# Minibinder mutations against an Actinoplanes anti-sigma factor antagonist

The target is an anti-sigma factor antagonist from Actinoplanes, possibly a single domain of it.

Target sequence: MDFGCTIERHDDRVVIVPEGDIDADSAGALRQVLRQAVETPGFTVLEVDLGRVSFLDSTGLGVFVAARKAAQSRNHTFRLTNPGPMVRMLLQVTNLEETLTGEPATKP

Starting binder: NSDAEDEFDFDSEEMAFIFDFARHIYQLVREFRDNKPKAKEAVEEYVKAYRRDHPDHPFDLKDLVERLKKKNDDDEVYEEMIEILESLV

The two are predicted to dock like this:
């Protein structure tokens, strides 16, 4: 099984497009890609497009939460886009949909 | 009181459990989407097995159903999942 990431760069926005399964086996590679993106100067928005993601477990969820925290500490925006129905349901039941798909609604 | 820590305390074992439990239920319903009685049976067996395997960590199925019902989604698998779980509460 192949895990892959495409990186698209726009002036102040980086879009990471993972493909395949995001689980314990692939989470390390994804975490490194997201960490590097968050730490690279010149970007204020980091997006992860989930349109090609086949599977997401709690390990993968943790990677996204950590990436959001890192971006937030730099006053950058982090968001997930295009979650499929299962992933969207999972974000809803864990109360993470607003947090991970948009701006934080609560105080810092 | 954890307002300063935010509502997304995902480091807890509870959140990881809810995520993976709900995912498994969703996948079972999706797998048997053309056979509602079989989907219900598969979900019932999974819930029963989980409760038997984790007697000291009871899962609040009613709480999960309430979380699912707070969102409006037009996904047929999601709606069937709620219907089945609600029948088990």
């Amino acid at each position: 099984m192949d895990f892959g990431c495409t990186i698209e760069r726009h002036d102040d926005r980086v879009v990471i497009v993972p493909e395949g399964d995001i689980d314990a086996d692939s989470a390390g590679a994804l975490r490194q890609v997201l960490r590097q993106a968050v730490e690279t100067p010149g970007f204020t928005v980091l997006e992860v497009d989930l349109g090609r993601v086949s599977f997401l477990d709690s390990t993968g969820l943790g990677v996204f939460v950590a990436a959001r925290k890192a971006a937030q500490s730099r006053n950058h925006t982090f968001r997930l886009t295009n979650p499929g129905p299962m992933v969207r349901m999972l974000l809803q039941v864990t109360n993470l949909e607003e947090t991970l798909t948009g701006e934080p609604a609560t105080k810092p | 009181n954890s307002d300063a820590e935010d509502e997304f305390d995902f480091d807890s074992e509870e959140m990881a459990f809810i995520f993976d439990f709900a995912r498994h239920i969703y996948q079972l319903v999706r797998e048997f989407r053309d056979n509602k009685p079989k989907a219900k049976e598969a979900v019932e067996e999974y819930v029963k097995a989980y409760r038997r395997d984790h007697p000291d960590h009871p899962f609040d199925l009613k709480d999960l159903v309430e979380r699912l019902k707070k969102k409006n989604d037009d996904d047929e698998v999601y709606e069937e999942m709620i219907e089945i779980l609600e029948s088990l509460v």

All structures and binding effects here are model predictions, and experiments might show otherwise.

## Helix 1 and the N-terminal loop

Q: In the starting binder, our initial template, helix 1 rests Arg23 on target Phe55, Met86 and Leu90, and Tyr26 on target Pro85, Met86 and Met89. What would you expect from R23F+Y26M?

A: Expect much weaker binding, so the template stays. The mutant has no reliable pose. Losing Tyr26's ring from a nonpolar patch may be responsible, though neither mutation is tested alone.

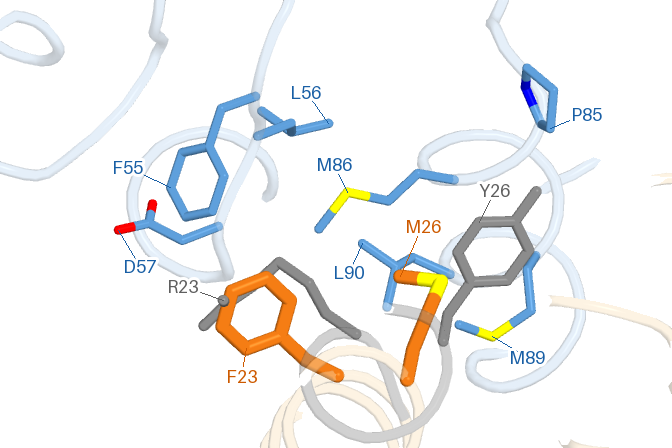
R23F+Y26M near target Phe55, Met86 and Met89, with old side chains gray, new ones orange and target residues blue. Each close-up shows one of several predicted models, with close polar atoms joined by dashes; the discussion ignores those that don't recur across predictions.

Q: Binder Phe8 touches target Val65, Leu96 and Thr99, Arg30 grazes target Met86, and Leu68 covers target Met89 and Val93. True or false: F8Y+R30Y+L68H changes predicted binding very little.

A: True, and the template is retained. Neither new tyrosine holds a steady contact, while His68 still reaches target Val93. The lost contacts may be peripheral.

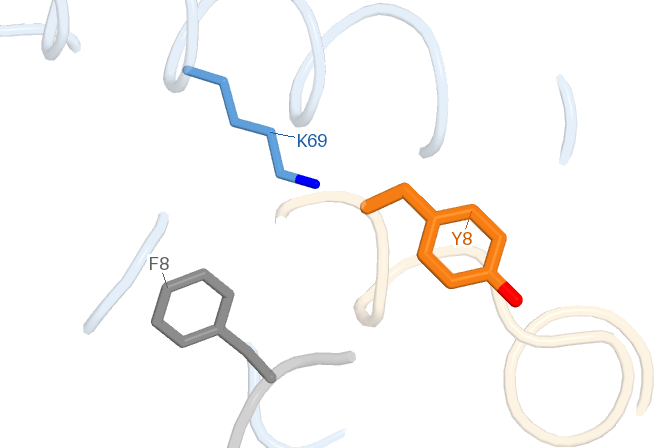
F8Y near target Lys69, with the old binder overlaid on the new pose.

Q: In helix 1, Ser12 has no stable partner, Phe19 spans target Leu56 to Ser58, Leu61, Leu90 and Thr94, and Gln27 touches target Met86. Loop residue Lys71 meets target Gln92 and Glu97. True or false: S12E+F19V+Q27R+K71Y lowers predicted binding.

A: False; predicted binding improves, and this mutant becomes the template. Glu12 hydrogen-bonds to target Thr59, Val19 keeps target Asp57 and Leu90, Arg27 adds target Phe55, and Tyr71 lies against target Gln92, Glu97 and Ala105. A smaller residue 19 may let the helix settle, but the credit is shared.

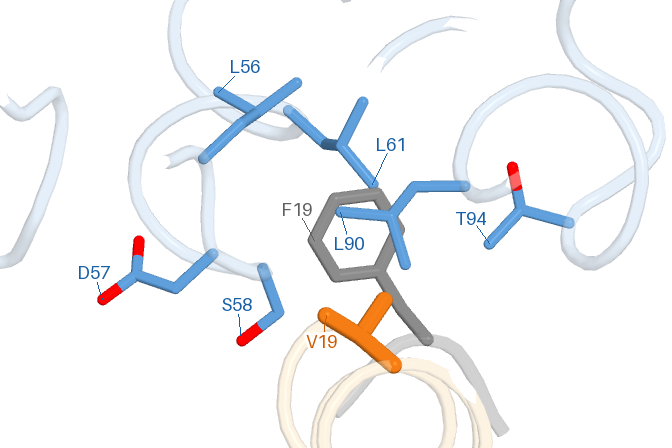
F19V among target Leu56, Asp57, Leu61 and Leu90.

## Helix 3 and its surroundings

Q: Binder Glu12 bonds to target Thr59, and Asp75 touches target Pro85. In helix 3, Leu64 meets target Val93, and Lys70 meets target Ala105 and Lys107. Does E12L+L64I+K70N+D75A leave predicted binding unchanged?

A: No, it drops sharply, and the mutant is set aside. Asn70 only brushes target Pro108, and the other new residues make no lasting contact. Leucine cannot replace glutamate's hydrogen bond, which may be part of the cost.

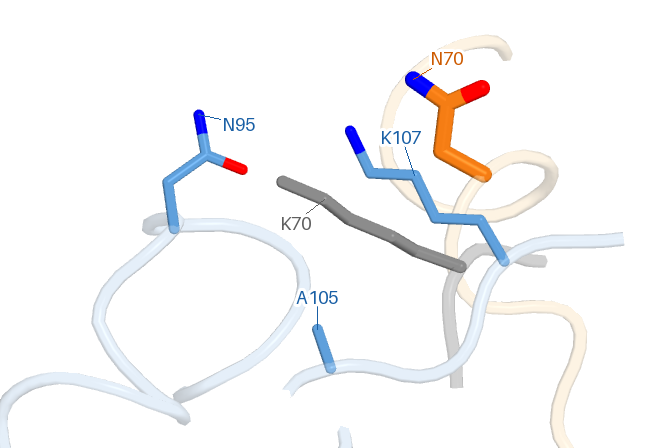
K70N beside target Asn95, Ala105 and Lys107.

Q: Binder Val19 sits on target Asp57 and Leu90, Tyr26 covers the target's Met86 patch, and Arg67 bonds to the backbone of target Val93. What would you expect from V19N+Y26N+R67Y?

A: Expect far weaker binding, leaving the template in place. No convincing pose emerges. Asparagines probably suit these largely nonpolar sites poorly, because burying an amide without hydrogen-bond partners is costly.

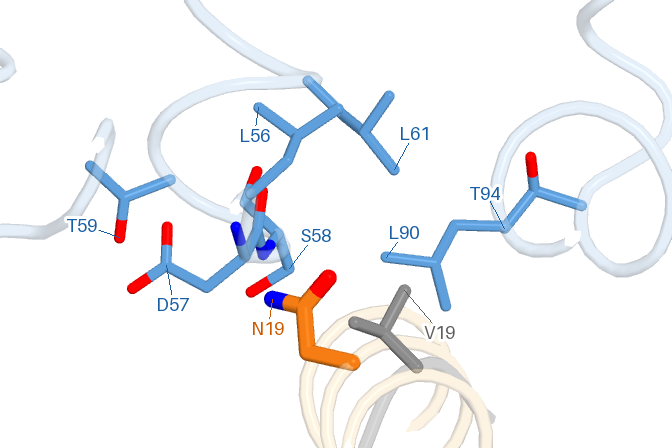
V19N near target Asp57, Leu61 and Leu90, overlaid on the template's pose.

Q: Binder Asp6 skims target Lys69, Arg67 contacts target Val93 and Asn95, and Leu68 touches target Met89 and Val93. True or false: D6S+R67Q+L68F changes predicted binding very little.

A: False; predicted binding deteriorates, so nothing is kept. Ser6 has no partner, Gln67 loses the backbone hydrogen bond, and Phe68 reaches only target Val93. A looser hold around that valine could explain the decline.

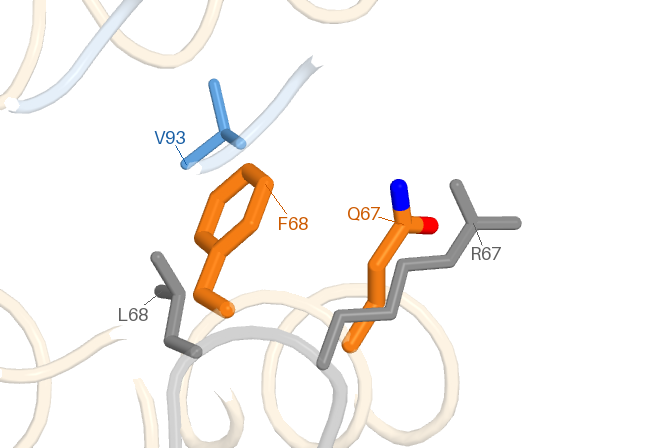
R67Q+L68F at target Val93, with the old binder overlaid on the new pose.

Q: Binder Glu12 bonds to target Thr59, Leu68 touches target Met89 and Val93, and Tyr78 in helix 4 meets target Met89 and bonds to Gln92. True or false: E12R+L68V+Y78L lowers predicted binding.

A: True, so the template stands. Arg12 finds no partner, and Val68 and Leu78 retain only target Met89. Shorter side chains and lost hydrogen bonds plausibly both contribute.

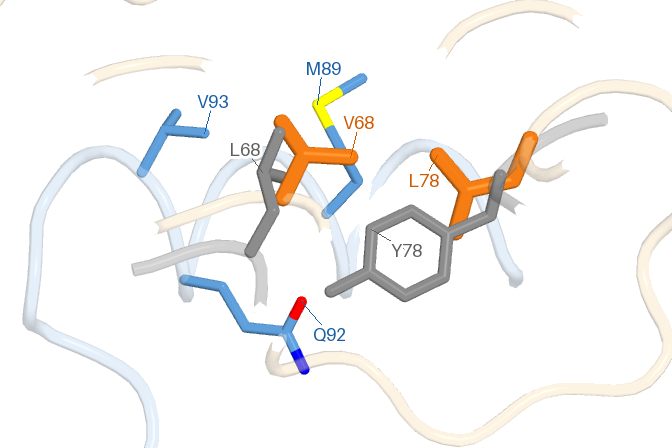
L68V+Y78L beside target Met89, Gln92 and Val93.

## Around target Met89 to Leu96

Q: Met15 in binder helix 1 touches target Thr94, while Lys70 lies on target Ala105 and pairs backbones with Lys107. Does M15F+K70L leave predicted binding unchanged?

A: No, it falls steeply, and neither mutation is adopted here. Phe15 spreads across target Ser58, Leu61, Thr94 and Leu96, but Leu70 shifts to target Pro108, losing the backbone bond. Disturbed contact with the target's tail may outweigh the extra packing.

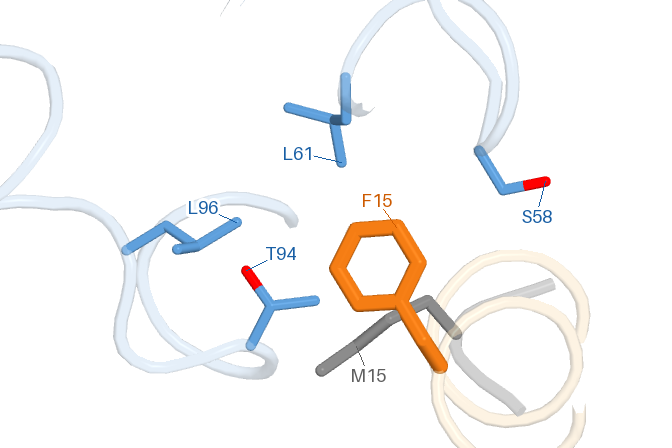
M15F among target Ser58, Leu61, Thr94 and Leu96.

Q: Binder Tyr26 and helix 4's Met81 both touch target Met89, and loop residue Asp73 forms a salt bridge with target Arg88. What would you expect from Y26R+D73A+M81R?

A: Expect much weaker binding; the template is unchanged. The model cannot place this mutant confidently. It likely suffers from bringing positive charges to a greasy patch while removing the partner of target Arg88.

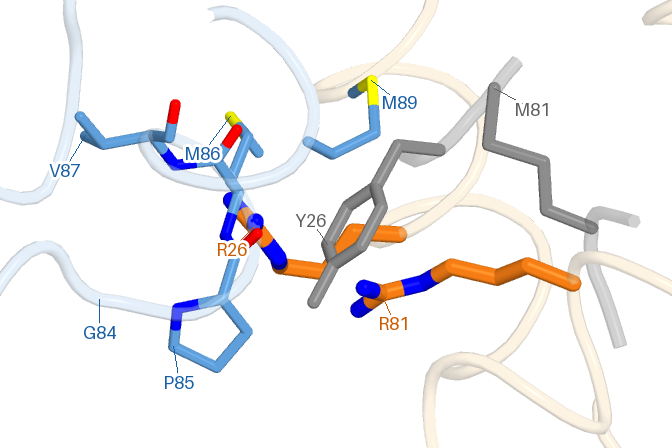
Y26R+M81R near target Pro85, Met86 and Met89, overlaid on the template's pose.

Q: Binder Ile18 in helix 1 and Leu64 in helix 3 both press on target Val93. True or false: I18K+L64Q changes predicted binding very little.

A: False; predicted binding deteriorates greatly, and the mutant is dropped. Lys18 still touches the valine, but Gln64 hardly does. A charge and an amide are probably poor neighbors for this hydrocarbon side chain.

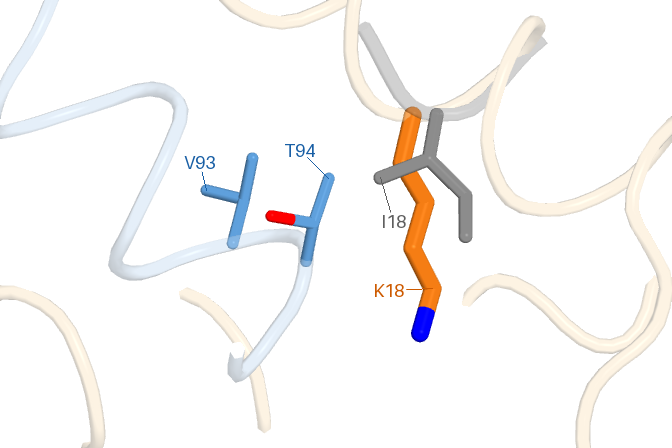
I18K next to target Val93 and Thr94.

Q: Binder Met15 touches target Thr94, and Arg67 meets target Asn95 and the backbone of Val93. True or false: M15Y+R67Y lowers predicted binding.

A: False; it is predicted to bind about as well, and the template stays. Tyr15 keeps target Thr94, and Tyr67 keeps the backbone bond, which may matter more than arginine's charge. R67Y alone therefore seems unlikely to explain the V19N+Y26N+R67Y result.

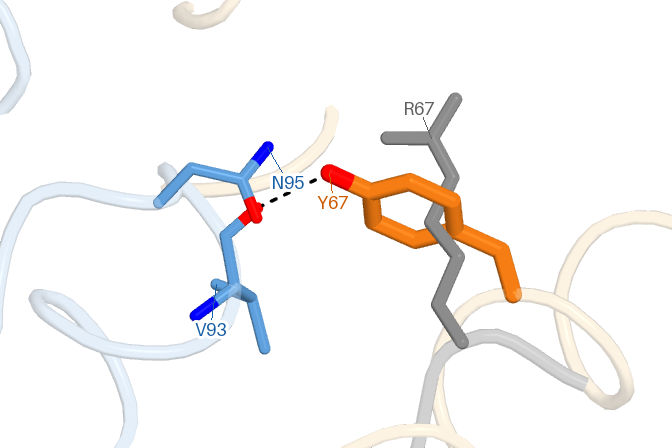
R67Y near target Val93 and Asn95, with the old binder overlaid on the new pose.

## Around target Phe55 to Leu61 and Pro85

Q: Binder Val19 rests on target Asp57 and Leu90, and loop residue Asp75 on target Pro85. Does V19K+D75L leave predicted binding unchanged?

A: No, it plunges, so the template remains. There is no dependable pose. Despite nearby target Asp57, lysine may be too long and polar for the space beside Leu90, though D75L could also contribute.

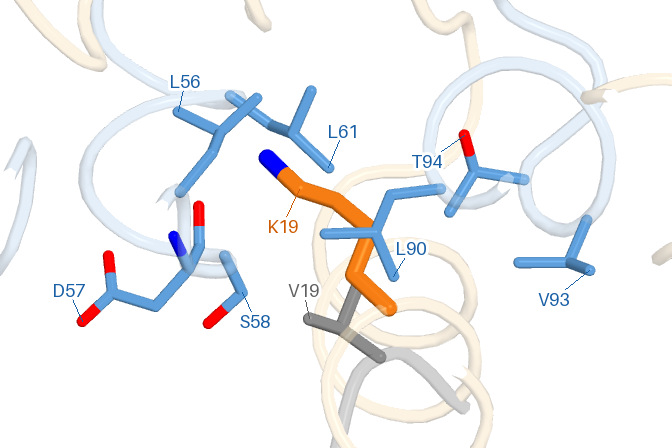
V19K near target Asp57, Leu61 and Leu90, overlaid on the template's pose.

Q: Binder Arg23 touches target Phe55 and Met86 and bonds to the backbone of Leu56. Binder Leu64 meets target Val93, while Ser87 in helix 4 makes no steady contact. What would you expect from R23A+L64A+S87G?

A: Expect stronger binding; this is the new template. Ala23 nestles against target Phe55 and Leu90, while Ala64 and Gly87 have no stable partners. Removing bulk may let helix 1 seat better, although the contacts do not clearly explain the gain.

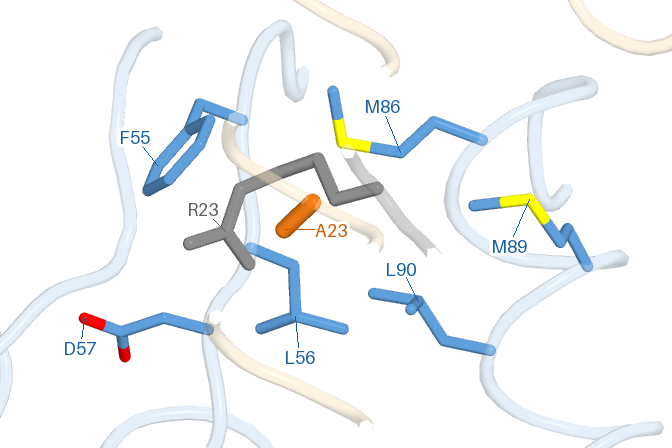
R23A near target Phe55, Met86 and Leu90.

Q: Binder Phe8 lies on target Val65, Arg68, Leu96 and Thr99, and Met15 on target Thr94. True or false: F8T+M15F changes predicted binding very little.

A: False; predicted binding improves, and both mutations enter the template. Thr8 keeps only target Leu96, Phe15 covers target Ser58, Leu61, Thr94 and Leu96, and binder Asp9 gains a hydrogen bond to target Asn95. M15F fared badly alongside K70L on an earlier template, so its value may depend on accompanying changes.

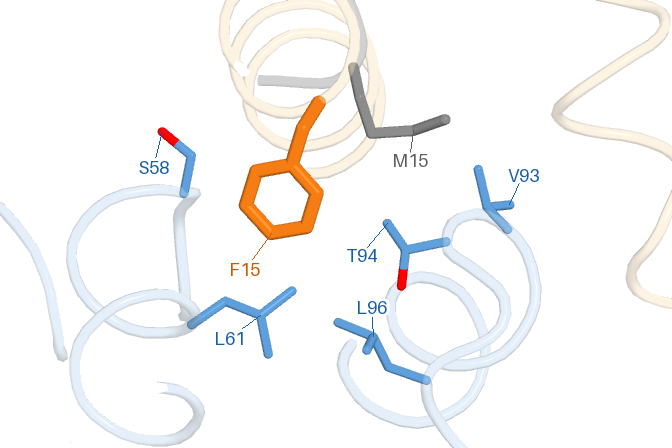
M15F beside target Ser58, Leu61, Thr94 and Leu96.

Q: Binder Asp9 bonds to target Asn95, Tyr26 covers the target's Met86 patch, Arg27 meets target Asp21 and Phe55, and Tyr71 lies on target Arg88, Met89 and Gln92. True or false: D9N+Y26L+R27K+Y71R lowers predicted binding.

A: True, by a wide margin, so the template holds. No trustworthy pose is found. Losing both aromatic rings may weaken packing, and Arg71 could repel target Arg88.

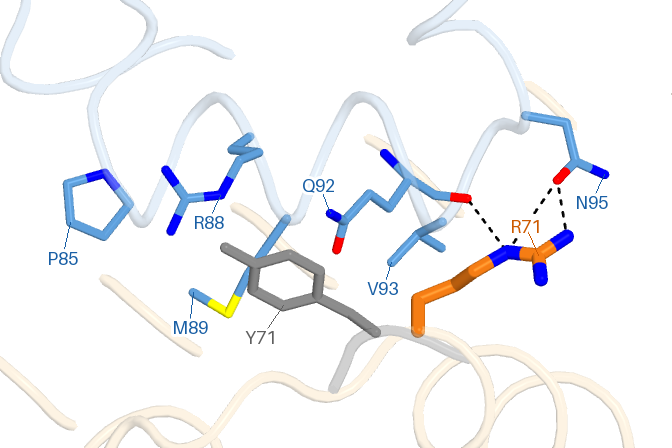
Y71R near target Arg88, Met89 and Gln92.

Q: Binder Asp9 bonds to target Asn95, and Asp20 in helix 1 bonds to target Ser58 despite nearby Asp57. Binder Arg27 pairs with target Asp21, and Asp75 touches target Pro85. Does D9S+D20R+R27A+D75L leave predicted binding unchanged?

A: No, it declines drastically, and the mutant is not kept. Its pose is uncertain. Arg20 would relieve the repulsion from target Asp57 but cannot accept aspartate's hydrogen bonds, and Ala27 cannot form a salt bridge. Either loss could matter.

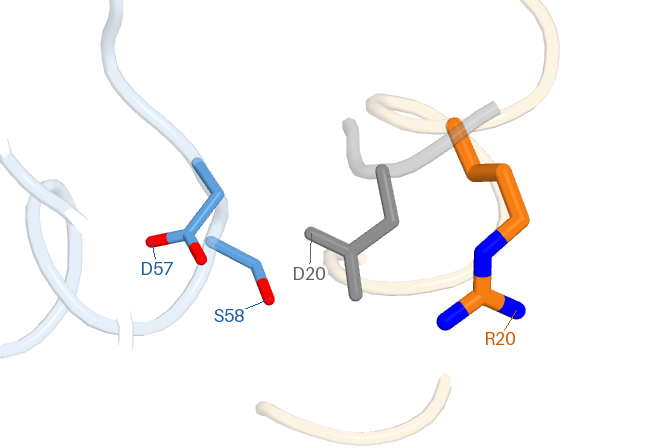
D20R beside target Asp57 and Ser58.

## The whole interface

The best design carries F8T+S12E+M15F+F19V+R23A+Q27R+L64A+K71Y+S87G. It has a confidently modelled interface and is predicted to bind far better than the starting binder.

Final binder: NSDAEDETDFDEEEFAFIVDFAAHIYRLVREFRDNKPKAKEAVEEYVKAYRRDHPDHPFDLKDAVERLKKYNDDDEVYEEMIEILEGLV

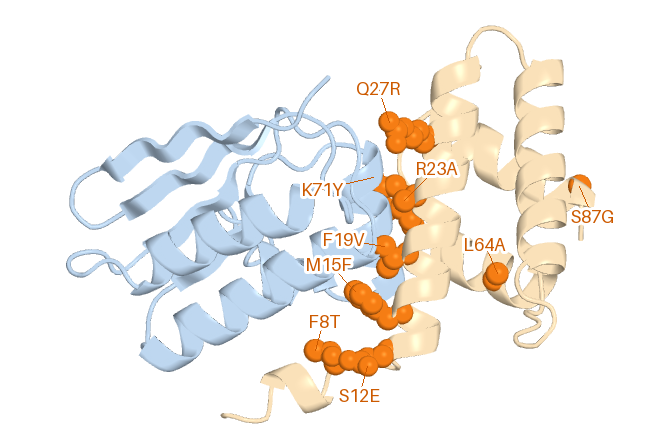
The final complex, with the target pale blue, the binder pale orange and side chains that differ from the start as orange spheres.

Q: What does this target want from a binder?

A: The predictions favor nonpolar packing along helix 1: Phe15 against target Leu61 and Leu96, Ile18 on target Val93, compact Val19 and Ala23 by target Leu90, and Tyr26 over target Pro85, Met86 and Met89. Binder Leu68 adds cover on target Val93, as do Tyr71, Tyr78 and Met81 on target Met89.

Around this core, they favor polar partners: binder Asp9 for target Asn95, Asp20 for target Ser58, Arg27 for target Asp21, and Asp73 for target Arg88.

They argue against polar or charged residues at binder positions 18 and 19, and against replacing binder Tyr26, Lys70 or Asp75, since every mutant doing so fares much worse. Each mutant combines several mutations, so these position-by-position preferences remain inferences.